# Binding a helix-and-loop surface of shikimate kinase

A surface that mixes greasy side chains with positive charges poses a double problem: a binder has to bury the hydrocarbon without stranding the charges away from water or a partner. Such a site, on shikimate kinase from Oscillospiraceae, was the target of an 88-residue minibinder.

Target sequence: MQRKNIILCGFMGCGKTTVGKELASRIFYDFVDMDERIEFVTGMSIPEIFAERGEEGFRELETKVLAELCRGEGQVLATGGGALMRERNVQLAQQSGTIVFVNSEFHLCYDRIKNSDRPIVQRCTRDELEELYNQRLPVYRNICNIEVFNQHTPKDAAKAIIHSLL

Starting binder: MSVYEEFLPRFFLVLNLYDELKPYFTPEDLEEYRRIFIKFYSIFLEFVENGLKDEEKYKKILQKRYEEVMKILERIRKRKEAREKAAA

This is the structural model for those sequences.
Amino acid sequence: MQRKNIILCGFMGCGKTTVGKELASRIFYDFVDMDERIEFVTGMSIPEIFAERGEEGFRELETKVLAELCRGEGQVLATGGGALMRERNVQLAQQSGTIVFVNSEFHLCYDRIKNSDRPIVQRCTRDELEELYNQRLPVYRNICNIEVFNQHTPKDAAKAIIHSLL
Amino acid sequence: MSVYEEFLPRFFLVLNLYDELKPYFTPEDLEEYRRIFIKFYSIFLEFVENGLKDEEKYKKILQKRYEEVMKILERIRKRKEAREKAAA
Repeated sequence: MQRKNIILCGFMGCGKTTVGKELASRIFYDFVDMDERIEFVTGMSIPEIFAERGEEGFRELETKVLAELCRGEGQVLATGGGALMRERNVQLAQQSGTIVFVNSEFHLCYDRIKNSDRPIVQRCTRDELEELYNQRLPVYRNICNIEVFNQHTPKDAAKAIIHSLL
Repeated sequence: MSVYEEFLPRFFLVLNLYDELKPYFTPEDLEEYRRIFIKFYSIFLEFVENGLKDEEKYKKILQKRYEEVMKILERIRKRKEAREKAAA
């Protein structure tokens, strides 16, 4: 039986990495953080990629890395918050496995990211980030196969994902 | 009770016992558990993706995998109890 990938989407700071690691460890899938993979293959940090190539250059890299990962199987993929805003990326993810929207309230997401060096956090006010969150929320809901709420522990969210897969 | 309704709670019992007992696993226990758990998870997922058809076939296989994984977990549970008794 082919082990379909599990692709996590959600706003930055929603807990995709922590939930993804808890999920992968319980079902013995490989865990991959896409932003970390992009940094690994380029040898550059995300801010450096934005500075050198701009946002469109970063998004091209993101699509290439996602396409490569989607050729594999048995993976929990934590995607960046903007990755599945592009239709080509949604198609790659849908063909490769199950899309899971990890939902966290904006204030929780914001508290986790407000001191980060992520380019979008550095260039946006809290109100602009909240507007972005509200714009993206219906997109995550529309594209996902499974929606879970990360409101207690990452373990609880991981088990909820497993429950929804079965 | 359907096979699905019988085995879904058993699957989550396995997950919950793993969470409880994980600190007491050796690396060798973990590899043994991993091999058996993957078989149990995979057959359950296959049953679900098949639309819950062929219940007699899947019940037999699910029962076997459940017993195998529970045998490992019970062994680790006894280790935990023995350590707690020795520490008292």

All structures and binding effects here were computed, and would need experiments to confirm them. Each candidate was made from, and compared with, the best design so far, called the template.

## The target's chain ends and the binder's second helix

The first candidate carried p.Phe44Leu, p.Glu46Asn, p.Val48Phe and p.Glu49Ile, and predicted binding fell sharply. In the template, binder Phe44 and Val48 lay against the target's terminal Leu166, Glu46 met target Met1, and Glu49 hardly reached the target. Shrinking one neighbour of Leu166 while enlarging another may have spoiled the fit, but the candidate could not be placed reliably.

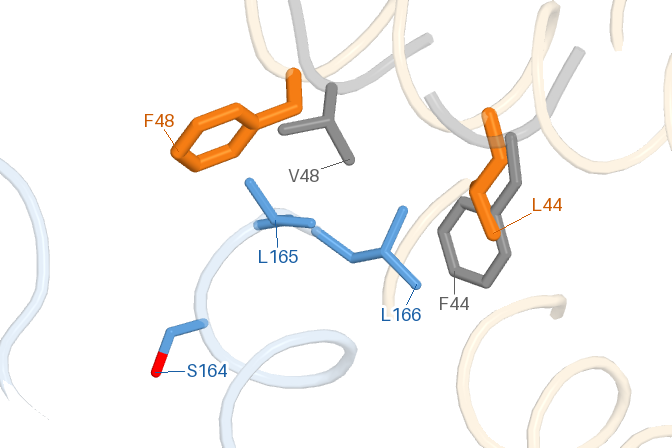
Binder p.Val48Phe and p.Phe44Leu near target Ser164, Leu165 and Leu166, with old side chains gray, new ones orange and target residues blue. In every panel, a dashed line is a polar contact in that particular model; some don't hold up in repeat predictions, and the text doesn't count them.

With p.Arg34Met, p.Leu45Val and p.Glu46Tyr in place, the modelled binder fell far short of the template. Binder Arg34 had rested on target Phe28, while Leu45 only grazed Met1, Leu165 and Leu166. Valine favours helices less than leucine, and tyrosine added bulk where Glu46 had met Met1. Either might have mattered, but no dependable complex emerged.

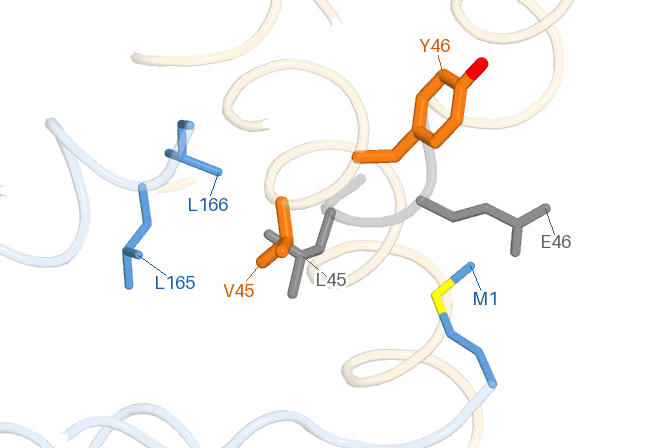
Binder p.Leu45Val and p.Glu46Tyr with target Met1, Leu165 and Leu166.

## The target's C-terminal helix and its surroundings

The predicted outcome for p.Phe12Leu, p.Asp19Val, p.Glu46Leu and p.Glu49Arg was a large loss, with the binding mode left uncertain. Binder Phe12 had covered target Lys159, Ile162 and His163, and Asp19 had formed salt bridges with Arg26 and Lys159. Valine could not pair with those charges, which offered one plausible explanation.

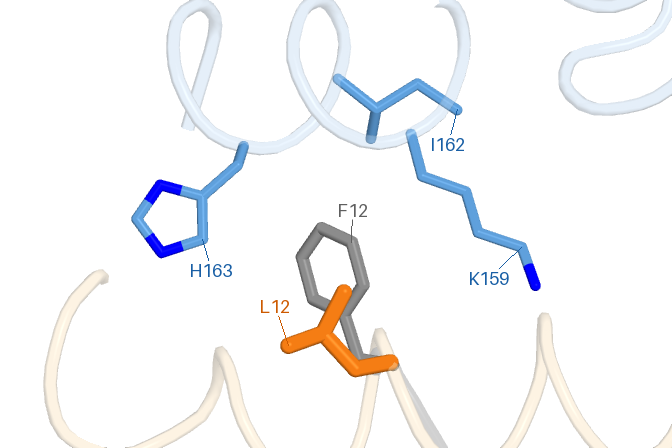
Binder p.Phe12Leu, laid onto the template's pose, with target Lys159, Ile162 and His163.

With p.Phe11Trp, p.Asn16Glu and p.Val48Pro, computed binding dropped steeply. Binder Phe11 had nestled against target Ile162 and Leu166, and Asn16 had hydrogen-bonded to Lys159. No trustworthy pose showed whether tryptophan or glutamate could take over those roles. Proline, which lacks a backbone NH, may also have distorted the second helix beside target Leu166.

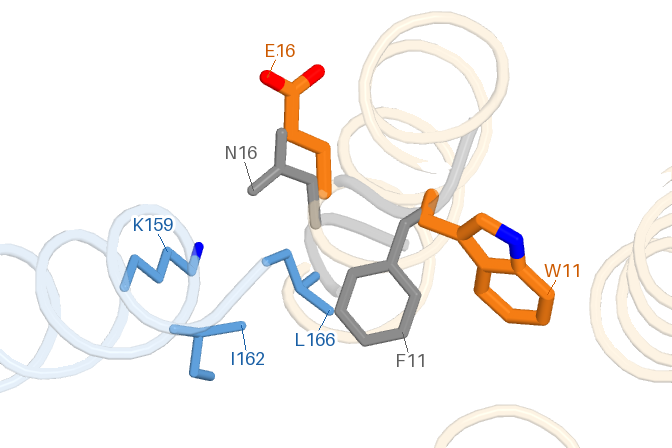
Binder p.Phe11Trp and p.Asn16Glu, overlaid on the template's pose, with target Lys159, Ile162 and Leu166.

The candidate with p.Tyr4Phe, p.Leu15Arg, p.Arg34Asn and p.Glu49Lys was predicted to underperform the template badly, and its position was unresolved. Binder Tyr4 had hydrogen-bonded to the backbone of target Leu166, something a phenylalanine side chain cannot do. Arginine also put a charge where binder Leu15 had covered target Ile162, and asparagine offered Phe28 a shorter partner.

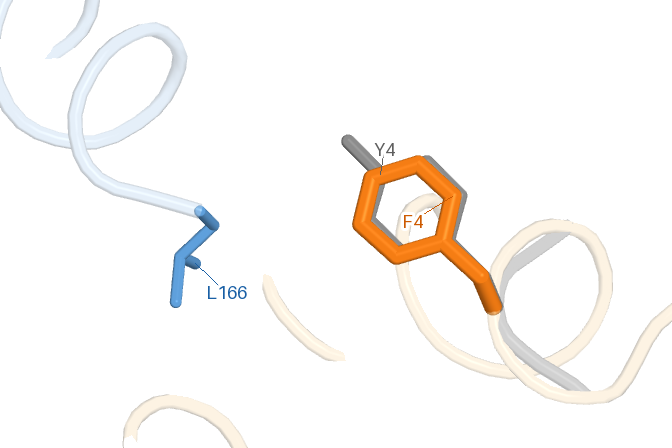
Binder p.Tyr4Phe, superimposed on the template's pose, beside target Leu166.

For p.Tyr4Ser, p.Phe12Trp, p.Leu30Met and p.Glu49Asp, the computed result was a heavy loss. Serine was probably too short to reach target Leu166 as Tyr4 had, and tryptophan may have crowded the space over Lys159, Ile162 and His163. Binder Leu30 had touched target Phe28. Without a credible model of the complex, these effects could not be separated.

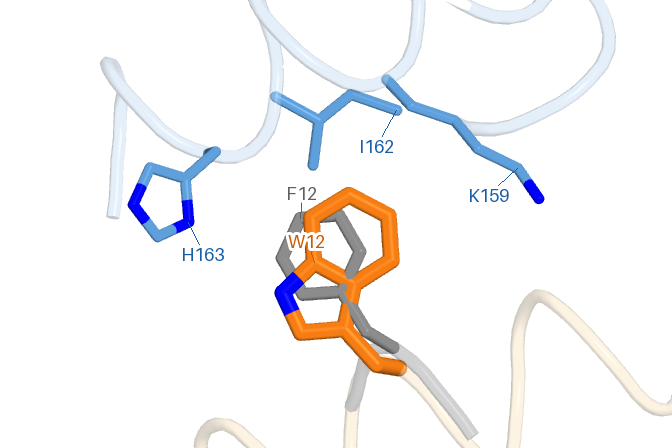
Binder p.Phe12Trp with target Lys159, Ile162 and His163.

With p.Tyr18Gly, p.Phe44Met and p.Lys57Glu, predicted binding fell a long way. Binder Met44 only skimmed target Leu166, where the phenylalanine ring had packed. Binder Tyr4 also lost its packing there, Leu8 left His163, and Phe12 gave up Lys159 while gaining Leu166. Glycine removed a faint contact with target Phe28 and may have loosened the first helix, while position 57 stayed clear of the target.

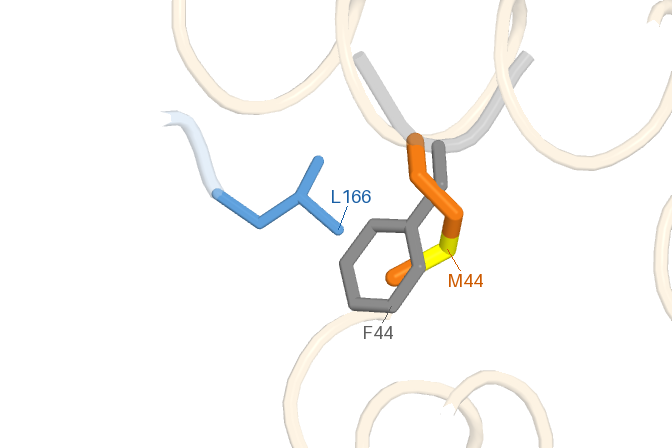
Binder p.Phe44Met beside target Leu166.

Carrying p.Leu8Lys, p.Phe11Glu and p.Asp19Gln, the binder appeared far weaker than the template in the predictions, and found no convincing placement. Binder Leu8 had contacted target His163 and Leu166. Glutamate put a charge where Phe11 had met the nonpolar Ile162 and Leu166, while glutamine removed the charge facing Arg26 and Lys159. Either mismatch could have been costly.

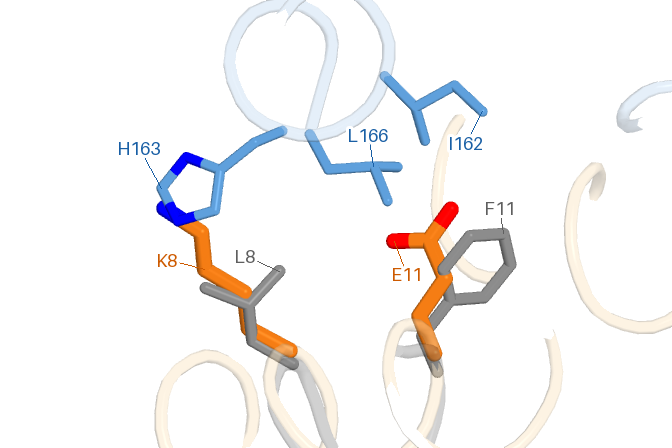
Binder p.Leu8Lys and p.Phe11Glu, laid onto the template's pose, with target Ile162, His163 and Leu166.

## Around target Phe28 and Arg3

The predicted outcome for p.Tyr4Trp, p.Leu30Phe, p.Phe37Thr and p.Ile38Arg was a loss. The new residues at binder positions 30, 37 and 38 still touched target Phe28, but Thr37 no longer reached Ile27, and Arg38 brought a like charge close to target Arg3. Binder Trp4 kept the packing on Leu166 without the hydrogen bond. These costs apparently outweighed a new contact between binder Tyr41 and target Tyr29.

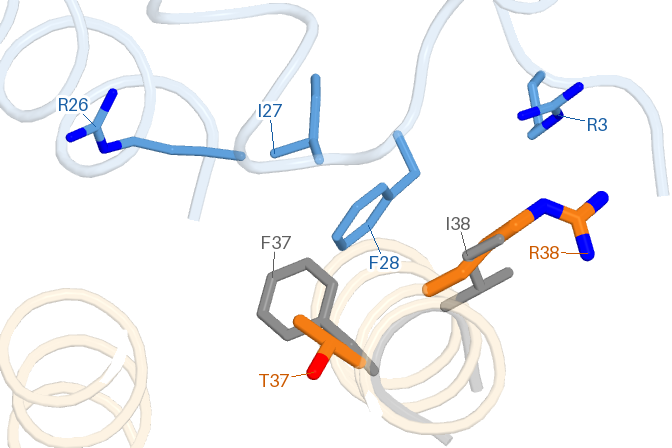
Binder p.Phe37Thr and p.Ile38Arg with target Arg3, Arg26, Ile27 and Phe28.

With p.Phe12Met, p.Arg34Lys and p.Ser42Asp, predicted binding rose. Binder Ser42 had merely brushed target Met1, whereas Asp42 formed a salt bridge with Arg3. Binder Met12 kept Lys159 and His163 but gave up Ile162, and Lys34 still leaned on Phe28. The new charge pair was the likeliest source of the gain, although it was not tested alone. This candidate became the template.

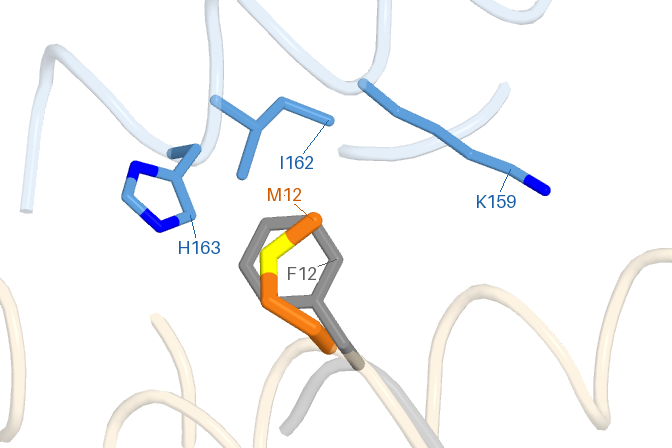
Binder p.Phe12Met with target Lys159, Ile162 and His163.

With p.Tyr4Trp, p.Asp19Glu and p.Phe37Tyr added, the modelled binder trailed the new template by a wide margin. Binder Phe37 had sat against target Arg26, Ile27 and Phe28, where an added hydroxyl might have been hard to accommodate. The other mutations altered the hydrogen-bond donor to target Leu166 and lengthened the acid facing Arg26 and Lys159. The pose was too uncertain to tell which mattered.

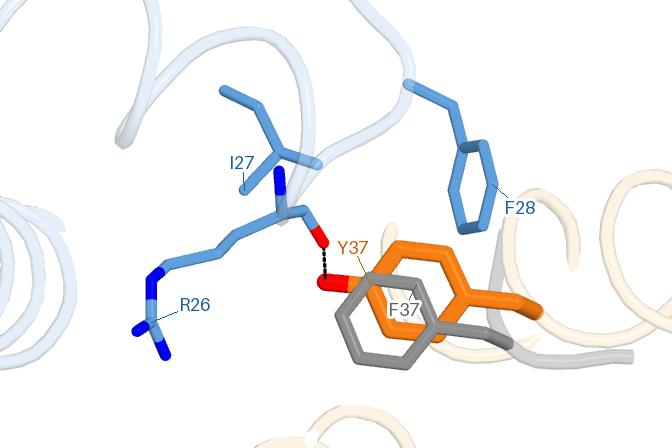
Binder p.Phe37Tyr with target Arg26, Ile27 and Phe28.

## The polar rim of the interface

The computed outcome for p.Tyr4His, p.Ile43Thr, p.Leu45Lys and p.Glu49Asp was a gain. Binder His4 preserved both the packing on target Leu166 and the hydrogen bond to its backbone. Leu45 had packed on Leu166 in this template, and Lys45 reached Leu165 as well, presumably using its long hydrocarbon stem while its charge stayed in water. Asp49 lost a marginal contact with target Lys4, and position 43 remained off the interface. All four mutations entered the template, with the credit undivided.

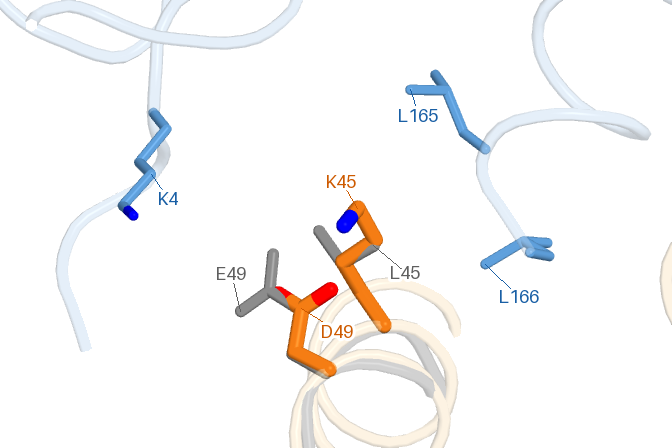
Binder p.Leu45Lys and p.Glu49Asp with target Lys4, Leu165 and Leu166.

With p.Asp19Glu, p.Asp42Ser, p.Glu46Lys and p.Val48Leu, predicted binding fell markedly. Binder Glu19 kept the salt bridges to target Arg26 and Lys159 and added Lys155, but Ser42 lost both Arg3 and Met1. Lys46 and Leu48 retained their partners. Binder His4 stopped packing on Leu166, and Lys45 exchanged packing on Leu165 for a hydrogen bond to its backbone. The loss was consistent with a useful role for Asp42, and showed that an added salt bridge did not guarantee a better prediction.

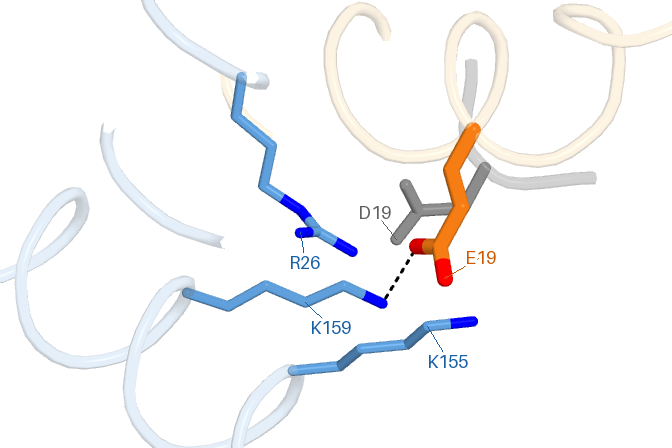
Binder p.Asp19Glu with target Arg26, Lys155 and Lys159.

With p.Leu8Lys, p.Phe25Met and p.Lys80Met, the binder was predicted roughly to match the template, which was retained. Binder Lys8 kept the packing on target His163, hydrogen-bonded to its backbone and reached Leu166, while positions 25 and 80 stayed away from the target. The extra contacts brought no evident benefit. Tolerance of lysine here suggested that p.Phe11Glu or p.Asp19Gln lay behind the earlier loss involving p.Leu8Lys, though the template had since changed.

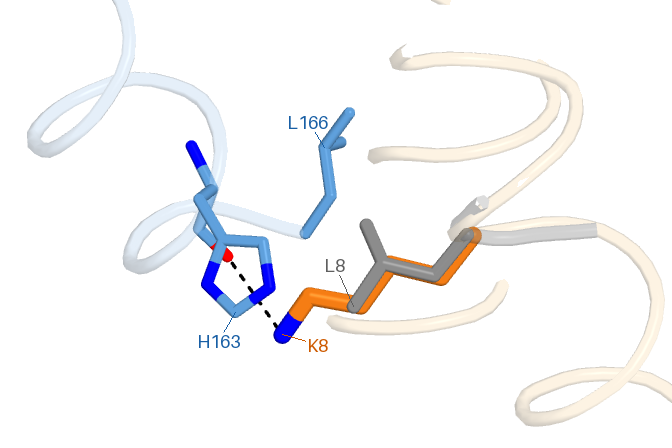
Binder p.Leu8Lys with target His163 and Leu166.

The predicted outcome for p.His4Leu, p.Asp19Asn, p.Ile38Ala and p.Glu46Asp was a large loss. Binder Leu4 lost the hydrogen bond and scarcely met target Leu166, neutral Asn19 lost the salt bridges, and Ala38 no longer reached Phe28. Asp46 stayed on Met1. Binder Phe37 also left Arg26, and Tyr41 left Leu166 while gaining Tyr29. That contact and a new one from binder Tyr18 to target Phe28 apparently could not offset such widespread weakening.

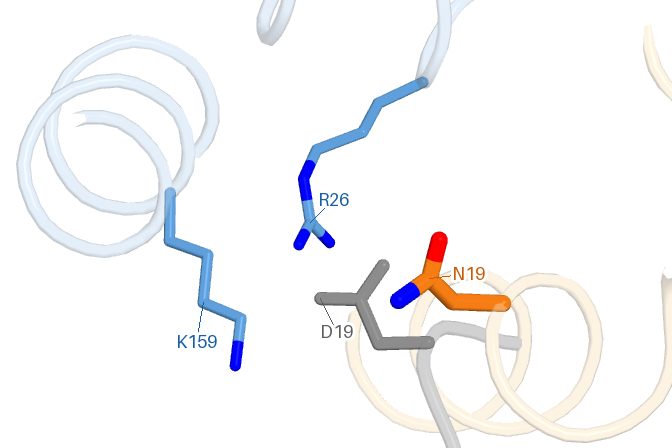
Binder p.Asp19Asn with target Arg26 and Lys159.

## The interface as a whole

The best design carried p.Tyr4His, p.Phe12Met, p.Arg34Lys, p.Ser42Asp, p.Ile43Thr, p.Leu45Lys and p.Glu49Asp. It was predicted to bind better than the starting design, with a confidently modelled interface.

Final binder: MSVHEEFLPRFMLVLNLYDELKPYFTPEDLEEYKRIFIKFYDTFKEFVDNGLKDEEKYKKILQKRYEEVMKILERIRKRKEAREKAAA

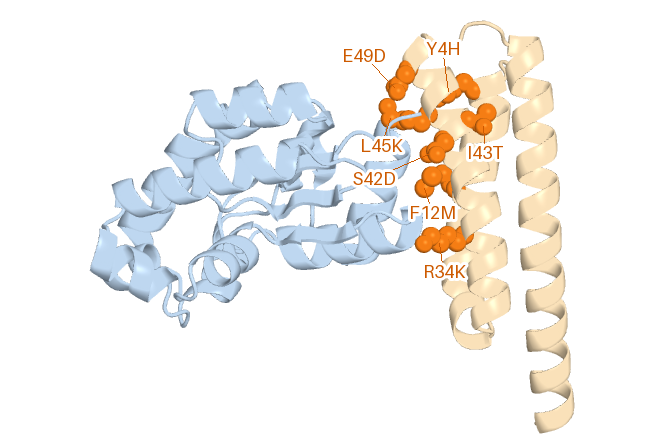
The final complex, with the target pale blue, the binder pale orange and side chains that differ from the start as orange spheres.

The predictions favoured nonpolar cover for the target's hydrophobic patches. Binder Phe11, Leu15, Tyr41, Phe44 and Val48 covered the region of target Ile162 and Leu166, while Leu30, Tyr33, Phe37 and Ile38 gathered around Phe28, with Phe37 and Tyr41 also meeting Ile27. Flexible chains suited the margins: Met12 over target Lys159 and His163, Lys34 on Phe28, and Lys45 beside Leu165.

Among polar groups, the predictions favoured aspartate at binder position 19 for target Arg26 and Lys159, with Asn16 alongside, and aspartate at 42 for Arg3. Position 4 did best with histidine or tyrosine, each able to pack on Leu166 and hydrogen-bond to its backbone.

They disfavoured candidates that removed these acids or that hydrogen bond, shrank the side chains at 37, 38 or 44, charged positions 11 or 15, put proline in the second helix, or placed a positive charge near target Arg3. Because every candidate combined several mutations, each of these single-position preferences remained an inference.